The target is a peptide chain release factor-like protein from Planctomycetota, possibly a single domain of it. Its site is a stretch of β-sheet with small and aliphatic side chains, bordered by acidic residues, loops and an arginine-bearing helix.

Target sequence: MHPAALDDDSLLEDCDETRTRRGGPGGQHRNKVETAVVLLHRPTGIAAEASERRSQAENRAVAVERLRLRLALEHREPVGEKPTALWRSRVRDGRLAIAIRHRDYPTLIAEAFDQLQAAGFRTASAAAALGVTTSQLIGLFRRSGPAWTAVNNARATAGLRRWA

Starting binder, a 122-residue nanobody: QVQLVESGGGLVQAGASLRLSCAASGSTSFFRGATVGWYRQAPGKQRELVAAINRGGDSTNYADSVKGRFTISRDRAKNMVYLQMNSLKPEDTAVYYCNFELPLFDGSFQSWGQGTQVTVSS

Computed backbone of the complex, before any changes:
Amino acid sequence: MHPAALDDDSLLEDCDETRTRRGGPGGQHRNKVETAVVLLHRPTGIAAEASERRSQAENRAVAVERLRLRLALEHREPVGEKPTALWRSRVRDGRLAIAIRHRDYPTLIAEAFDQLQAAGFRTASAAAALGVTTSQLIGLFRRSGPAWTAVNNARATAGLRRWA
Amino acid sequence: QVQLVESGGGLVQAGASLRLSCAASGSTSFFRGATVGWYRQAPGKQRELVAAINRGGDSTNYADSVKGRFTISRDRAKNMVYLQMNSLKPEDTAVYYCNFELPLFDGSFQSWGQGTQVTVSS
């Protein structure tokens, strides 16, 4: 299972947490208390941080959300013989139904990105394997700036044109 | 928090050797998970990278001015990073700093040591 698909508690079991003062000029005095949170996912070495919320608990929640997306974009897992139950539950008649800010978005990105890698980043092959149209697959990544950048950088590295 | 402490600096003659140590304490898993580097800053100059070692210890990088003379190594279990400095030259005179860096979406999570002075006389 991709680590981005774990629930928060299971994901955090593989993480270390530290706190820091929000650094830098322009706001340093208001951040004297250590409310910023940094998470490190030990198996992958991927980290995430949040410092803009008022409390450590709020920053931890944001850091988890950021870590999950970073894992989805930067860590690849092998694909299974068929899409996951979660993926299949979001697909009807080749269309993917998920809101842009839905909590499952990073999990769907992770699956789609893994399938793209398995297909050599050929869009049509990956879309067919996932049971969606090419427009739907591309649209999934377009919803997030970081996701859009990551997939297009991976396509460029594979010698393919960026999606438009 | 991760605290970094450098040691091993001093005054030596040209051609001598020194071994610098960087010890991490606190949330040391962040140090073990990071790229660690040695930097140096001579008076009036910008801080420059001297050597870096990745989290696994299997990839290293050196400034051209120190290649073949300096060797970076790490002991992950002890949360230590070392810089073996051989054939020292007067231009190696600087304060040497240890730093770790973990990339984030926007910037990096870093910590710096206080530095240790290395002075090489001719």

All structures and outcomes here are computed rather than measured, and real binding may differ. Residues are numbered sequentially along each chain, not by an antibody scheme. Each candidate is made from, and compared with, the best design so far, called the template.

Candidate 1 changes proline 103 to glycine in the binder's CDR3 and is predicted to bind far more weakly. The backbone of Pro103 hydrogen-bonds to target Arg70, whereas the glycine variant has no reliable placement. Glycine keeps the backbone carbonyl, so the likely loss is the ring's restraint on loop shape.

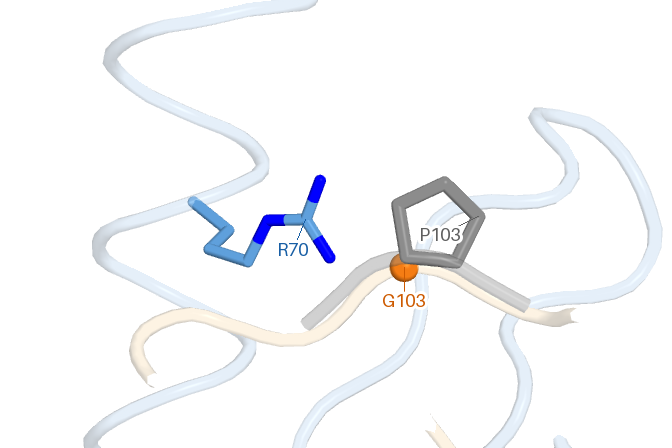
Proline 103 to glycine, with the old residue in gray, the new in orange and target Arg70 in blue. Each close-up shows one of several predicted models, with close polar atoms joined by dashes; the text counts only contacts that most of the models share.

Candidate 2, leucine 102 to isoleucine in CDR3, leaves computed binding about the same. Leucine rests against target Leu40, while isoleucine only grazes target Gly45 and Ala47. Either aliphatic shape seems acceptable, and the template keeps leucine.

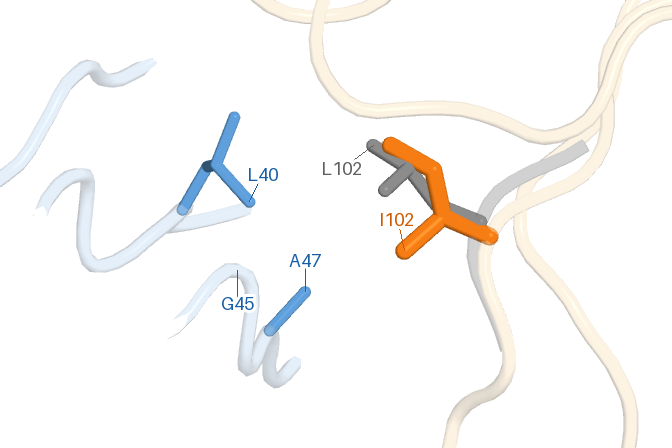
Leucine 102 to isoleucine, beside target Leu40, Gly45 and Ala47.

With arginine 55 to tyrosine in CDR2, computed binding goes down sharply for candidate 3. Arginine hydrogen-bonds to the backbone of target loop residues Arg42 and Thr44; with tyrosine, the complex is uncertain. A stiff aromatic side chain probably cannot reproduce the reach and multiple donors of arginine.

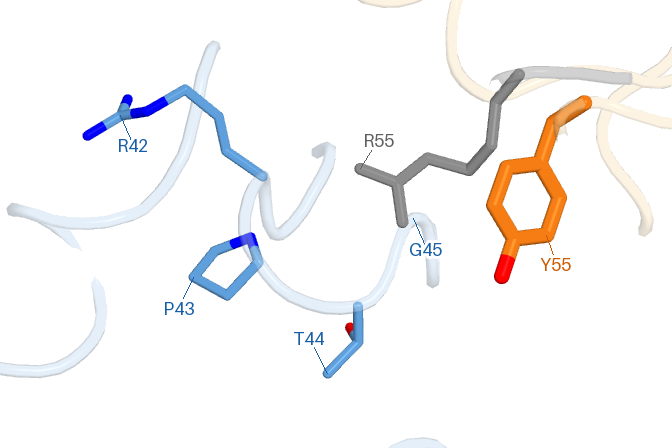
Arginine 55 to tyrosine, at the target loop from Arg42 to Gly45.

Candidate 4 takes leucine 104 to isoleucine in CDR3 and is predicted to bind more weakly. Both side chains lie on the target strand at Ala47, Ala48 and Glu49, so the contacts do not explain the difference.

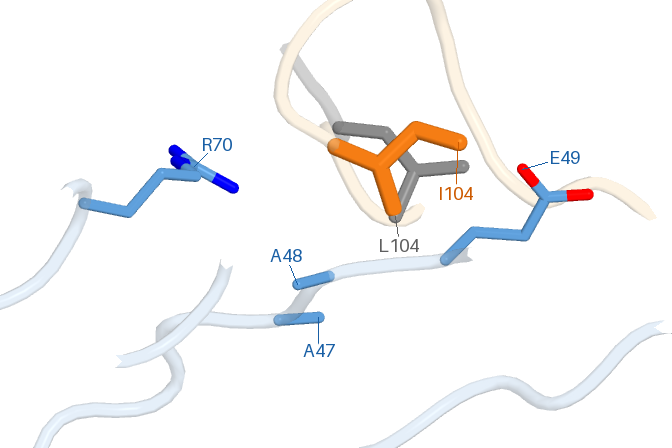
Leucine 104 to isoleucine, with target Ala47, Ala48, Glu49 and Arg70.

Candidate 5, serine 27 to aspartate in CDR1, is predicted to bind more tightly. Serine hydrogen-bonds to target Thr18, and aspartate keeps that bond while also packing against the threonine. The larger polar group may fit this strand more closely. Asp27 enters the template.

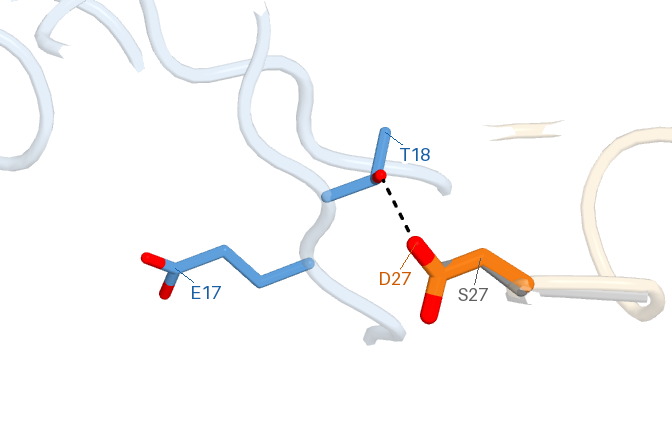
Serine 27 to aspartate, next to target Glu17 and Thr18.

In candidate 6, glycine 33 to methionine in CDR1, computed binding goes up. Glycine scarcely reaches target Leu40, while methionine settles against it, plausibly covering exposed hydrophobic surface. Elsewhere, binder Arg55 favors the backbone of target Thr44 and releases Arg42, binder Phe105 gains packing on target Leu73, and binder Ser29 loses packing on target Asp16 but keeps its hydrogen bond. Met33 is carried forward.

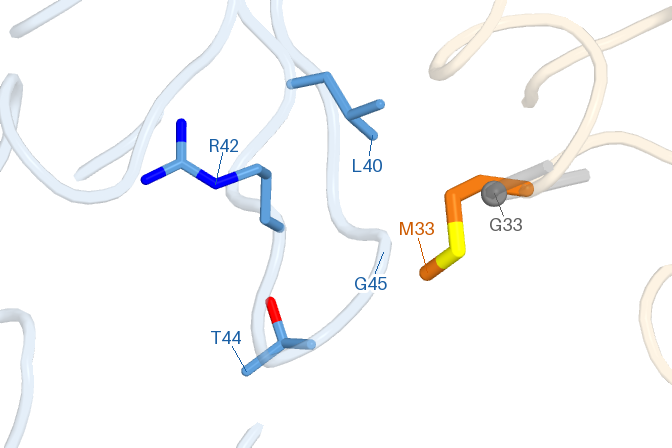
Glycine 33 to methionine, with target Leu40, Arg42, Thr44 and Gly45.

Leucine 104 to glycine, candidate 7, sends computed binding far down. The side chain that covered target Ala47, Ala48 and Glu49 is gone, and no dependable complex emerges. The small alanines presumably leave room that the binder must fill with a nonpolar group.

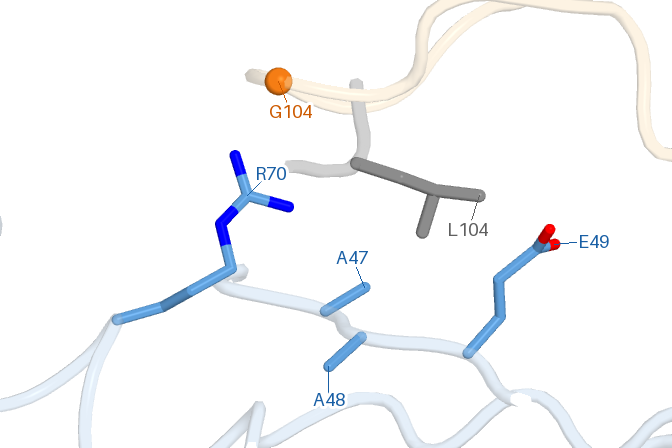
Leucine 104 to glycine, near target Ala47, Ala48, Glu49 and Arg70.

Candidate 8 combines leucine 102 to proline with phenylalanine 109 to tyrosine, both in CDR3, and is predicted to bind much more weakly. In the template, Leu102 only brushes target Gly45, while Phe109 lies over target Thr18, Thr20 and Val38. The variant's position is unresolved. Proline could distort the loop, or the added hydroxyl could crowd the sheet, but the two effects cannot be separated.

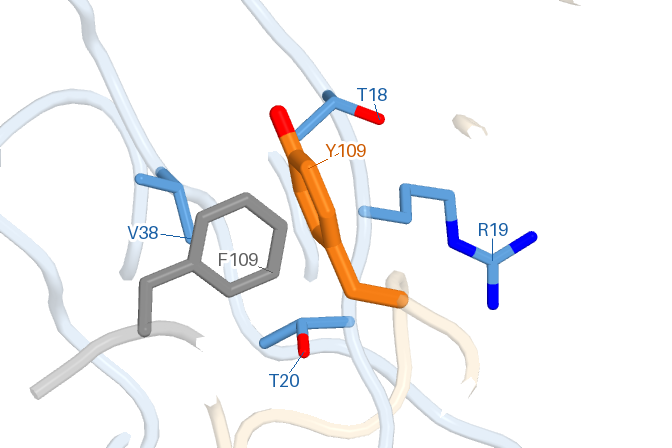
Phenylalanine 109 to tyrosine, laid onto the earlier pose, with target Thr18, Arg19, Thr20 and Val38.

For candidate 9, serine 29 to tryptophan in CDR1 and phenylalanine 105 to glutamine in CDR3, computed binding goes down steeply. Ser29 hydrogen-bonds to target Asp16, and Phe105 sits against target Arg66, Leu69, Arg70, Leu73 and Pro146. No trustworthy arrangement is found for the variant. Added bulk at the first position or lost aromatic packing at the second might be responsible.

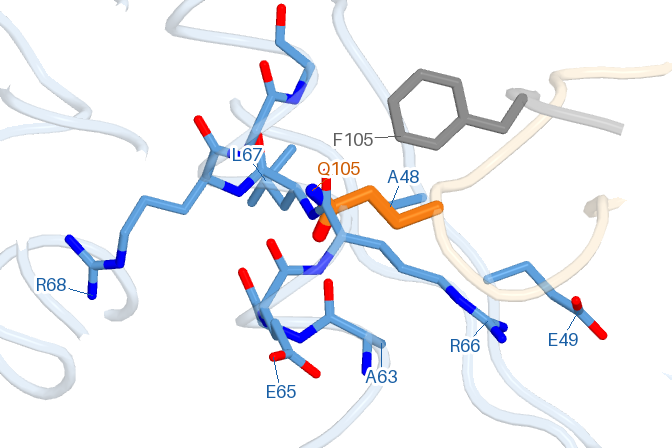
Phenylalanine 105 to glutamine, overlaid on the earlier pose, with target Ala48, Glu49 and Ala63 through Arg70.

Candidate 10 pairs phenylalanine 30 to asparagine in CDR1 with arginine 55 to glutamate and is predicted to bind far more weakly. Phe30 spans two target strands, Asp16 to Thr18 and Val38 to Leu40, while Arg55 bonds to the backbone of target Thr44. The variant cannot be placed with confidence. Asparagine offers little nonpolar surface and glutamate cannot donate to a backbone carbonyl, so either could contribute.

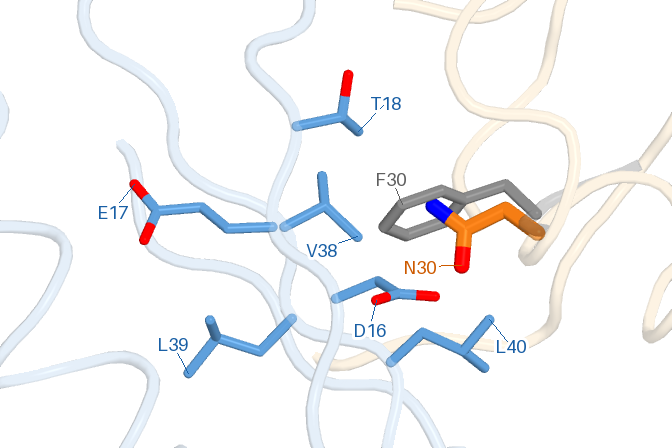
Phenylalanine 30 to asparagine, set on the earlier pose, with target Asp16 to Thr18 and Val38 to Leu40.

Proline 103 to asparagine, in candidate 11, brings computed binding far down. The backbone bond to target Arg70 can no longer be assessed because the complex is uncertain. A polar side chain evidently does not replace the ring, consistent with a conformational role for proline.

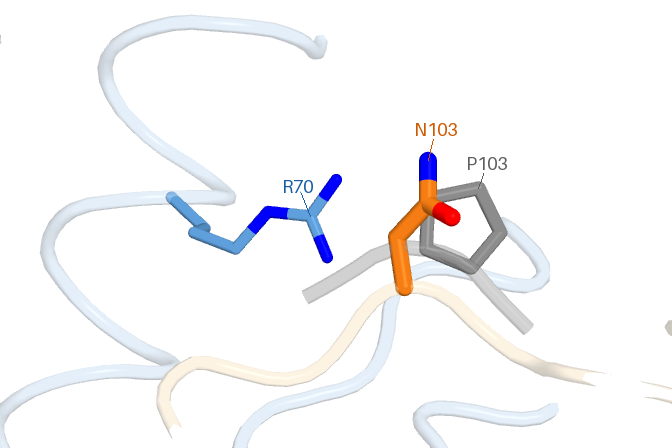
Proline 103 to asparagine, superimposed on the earlier pose beside target Arg70.

Candidate 12 carries serine 29 to tyrosine and phenylalanine 109 to valine, and it is predicted to bind much more weakly. The original residues supply a hydrogen bond to target Asp16 and cover target Thr18, Thr20 and Val38, respectively; their replacements yield no convincing complex. Tyrosine may be too large for its position, or valine too short to reach across the sheet.

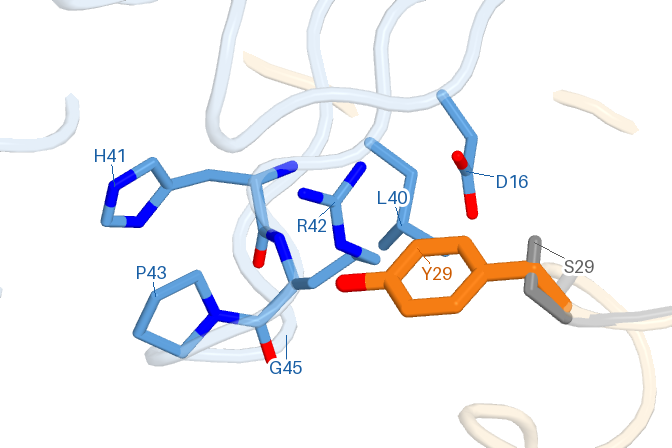
Serine 29 to tyrosine, laid onto the earlier pose, with target Asp16, Leu40 to Pro43 and Gly45.

In candidate 13, proline 103 to aspartate, computed binding goes down by a wide margin. Aspartate preserves the backbone bond to target Arg70 and adds a salt bridge to it. However, binder Arg55 loses its bond to target Thr44, and binder Phe105 leaves target Leu69. As with glycine and asparagine, removing proline probably alters the loop, at a cost that a complementary charge does not repay.

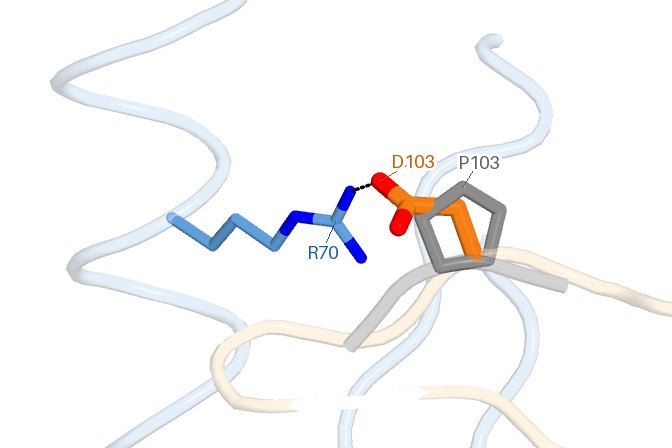
Proline 103 to aspartate, beside target Arg70.

Candidate 14, phenylalanine 30 to isoleucine, is predicted to bind far more weakly. The ring bridges the target strands carrying Thr18 and Leu40, and with isoleucine the binder has no well-defined position. Hydrophobicity alone appears insufficient, which suggests that this patch needs a broad, flat side chain.

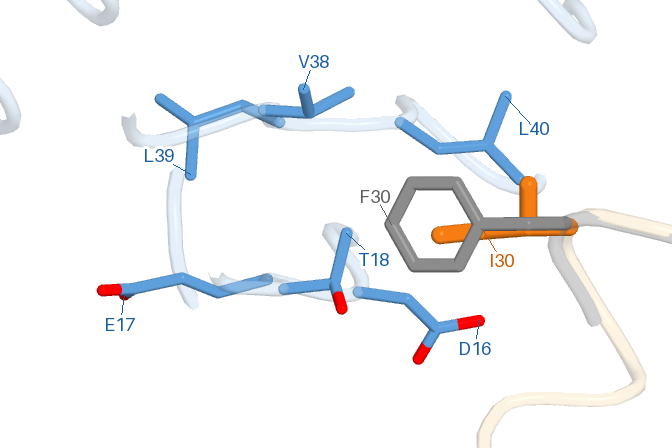
Phenylalanine 30 to isoleucine, with target Asp16 to Thr18 and Val38 to Leu40.

When candidate 15 joins phenylalanine 30 to leucine with leucine 104 to serine, computed binding goes down greatly. Both substitutions shrink residues that lie on the target sheet, around Thr18 and Leu40 for the first and Ala47 to Glu49 for the second, and the new contacts are indeterminate. Earlier single substitutions show that both positions are sensitive, so neither takes sole blame.

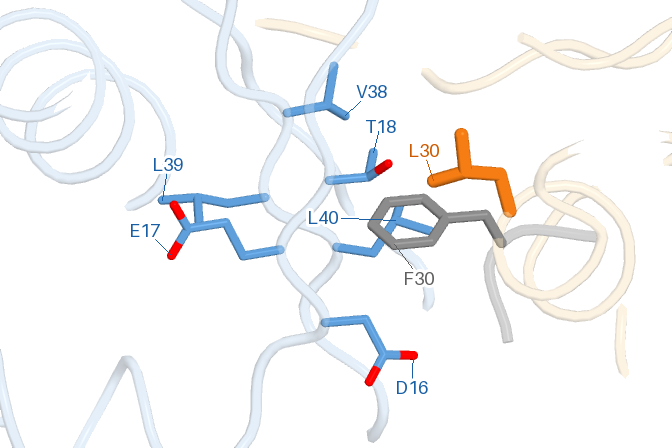
Phenylalanine 30 to leucine, overlaid on the earlier pose, with target Asp16 to Thr18 and Val38 to Leu40.

Candidate 16 introduces glycine 56 to aspartate in CDR2 and phenylalanine 105 to glutamine, and it is predicted to bind more tightly. Binder position 56 makes no persistent target contact in either form. Gln105 gives up the ring's contacts with target Leu69, Leu73 and Pro146, stays against Arg66 and Arg70, and adds a hydrogen bond to the backbone of target Glu49. An amide may suit this partly polar junction of helix and strand, although neither substitution is tested alone. The result also points to Trp29 as the likelier liability in candidate 9. Both Asp56 and Gln105 are retained.

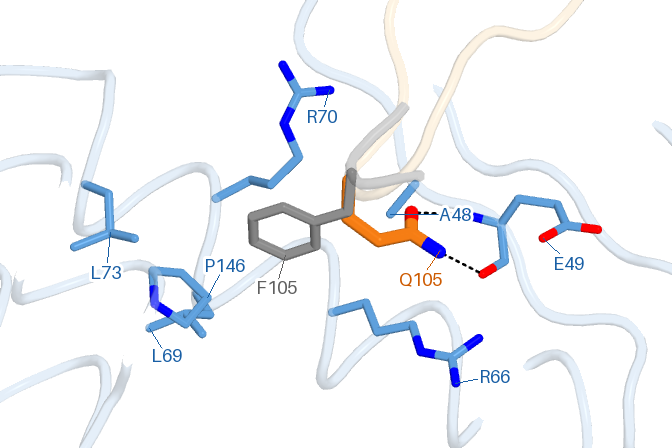
Phenylalanine 105 to glutamine, with target Ala48, Glu49, Arg66, Leu69, Arg70, Leu73 and Pro146.

The best design overall is candidate 16, which differs from the start by Asp27, Met33, Asp56 and Gln105. It is predicted to bind far more tightly than the starting nanobody, and its interface is modelled with confidence.

Final sequence: QVQLVESGGGLVQAGASLRLSCAASGDTSFFRMATVGWYRQAPGKQRELVAAINRDGDSTNYADSVKGRFTISRDRAKNMVYLQMNSLKPEDTAVYYCNFELPLQDGSFQSWGQGTQVTVSS

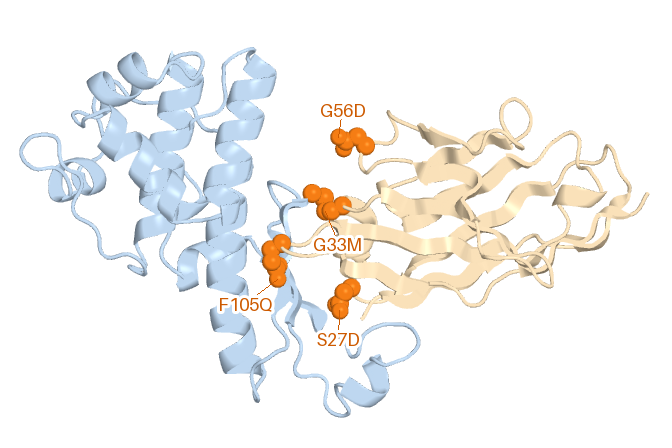
The whole final complex, with the target pale blue, the binder pale orange and side chains that differ from the start as orange spheres.

Against this target, the predictions favor a binder that covers the sheet with well-fitted nonpolar side chains and hydrogen-bonds around its edge. The core calls for phenylalanine at binder position 30 across the strands bearing target Thr18 and Leu40, leucine at 104 over target Ala47 to Glu49, and methionine at 33 on target Leu40. Binder Phe109 extends this cover, though it is only varied alongside other substitutions, and position 102 accepts leucine or isoleucine.

At the edge, the favored binder residues are Asp27 at target Thr18, Arg55 at the backbone of target Thr44, Pro103 presenting its backbone to target Arg70, and probably the small Ser29 at target Asp16. Binder Gln105, reaching the backbone of target Glu49, is favored in combination with Asp56. The predictions argue against replacing Pro103, even to gain a salt bridge, against shrinking or β-branching Phe30 or Leu104, against tyrosine in place of Arg55 and, less certainly, against large aromatic residues at position 29.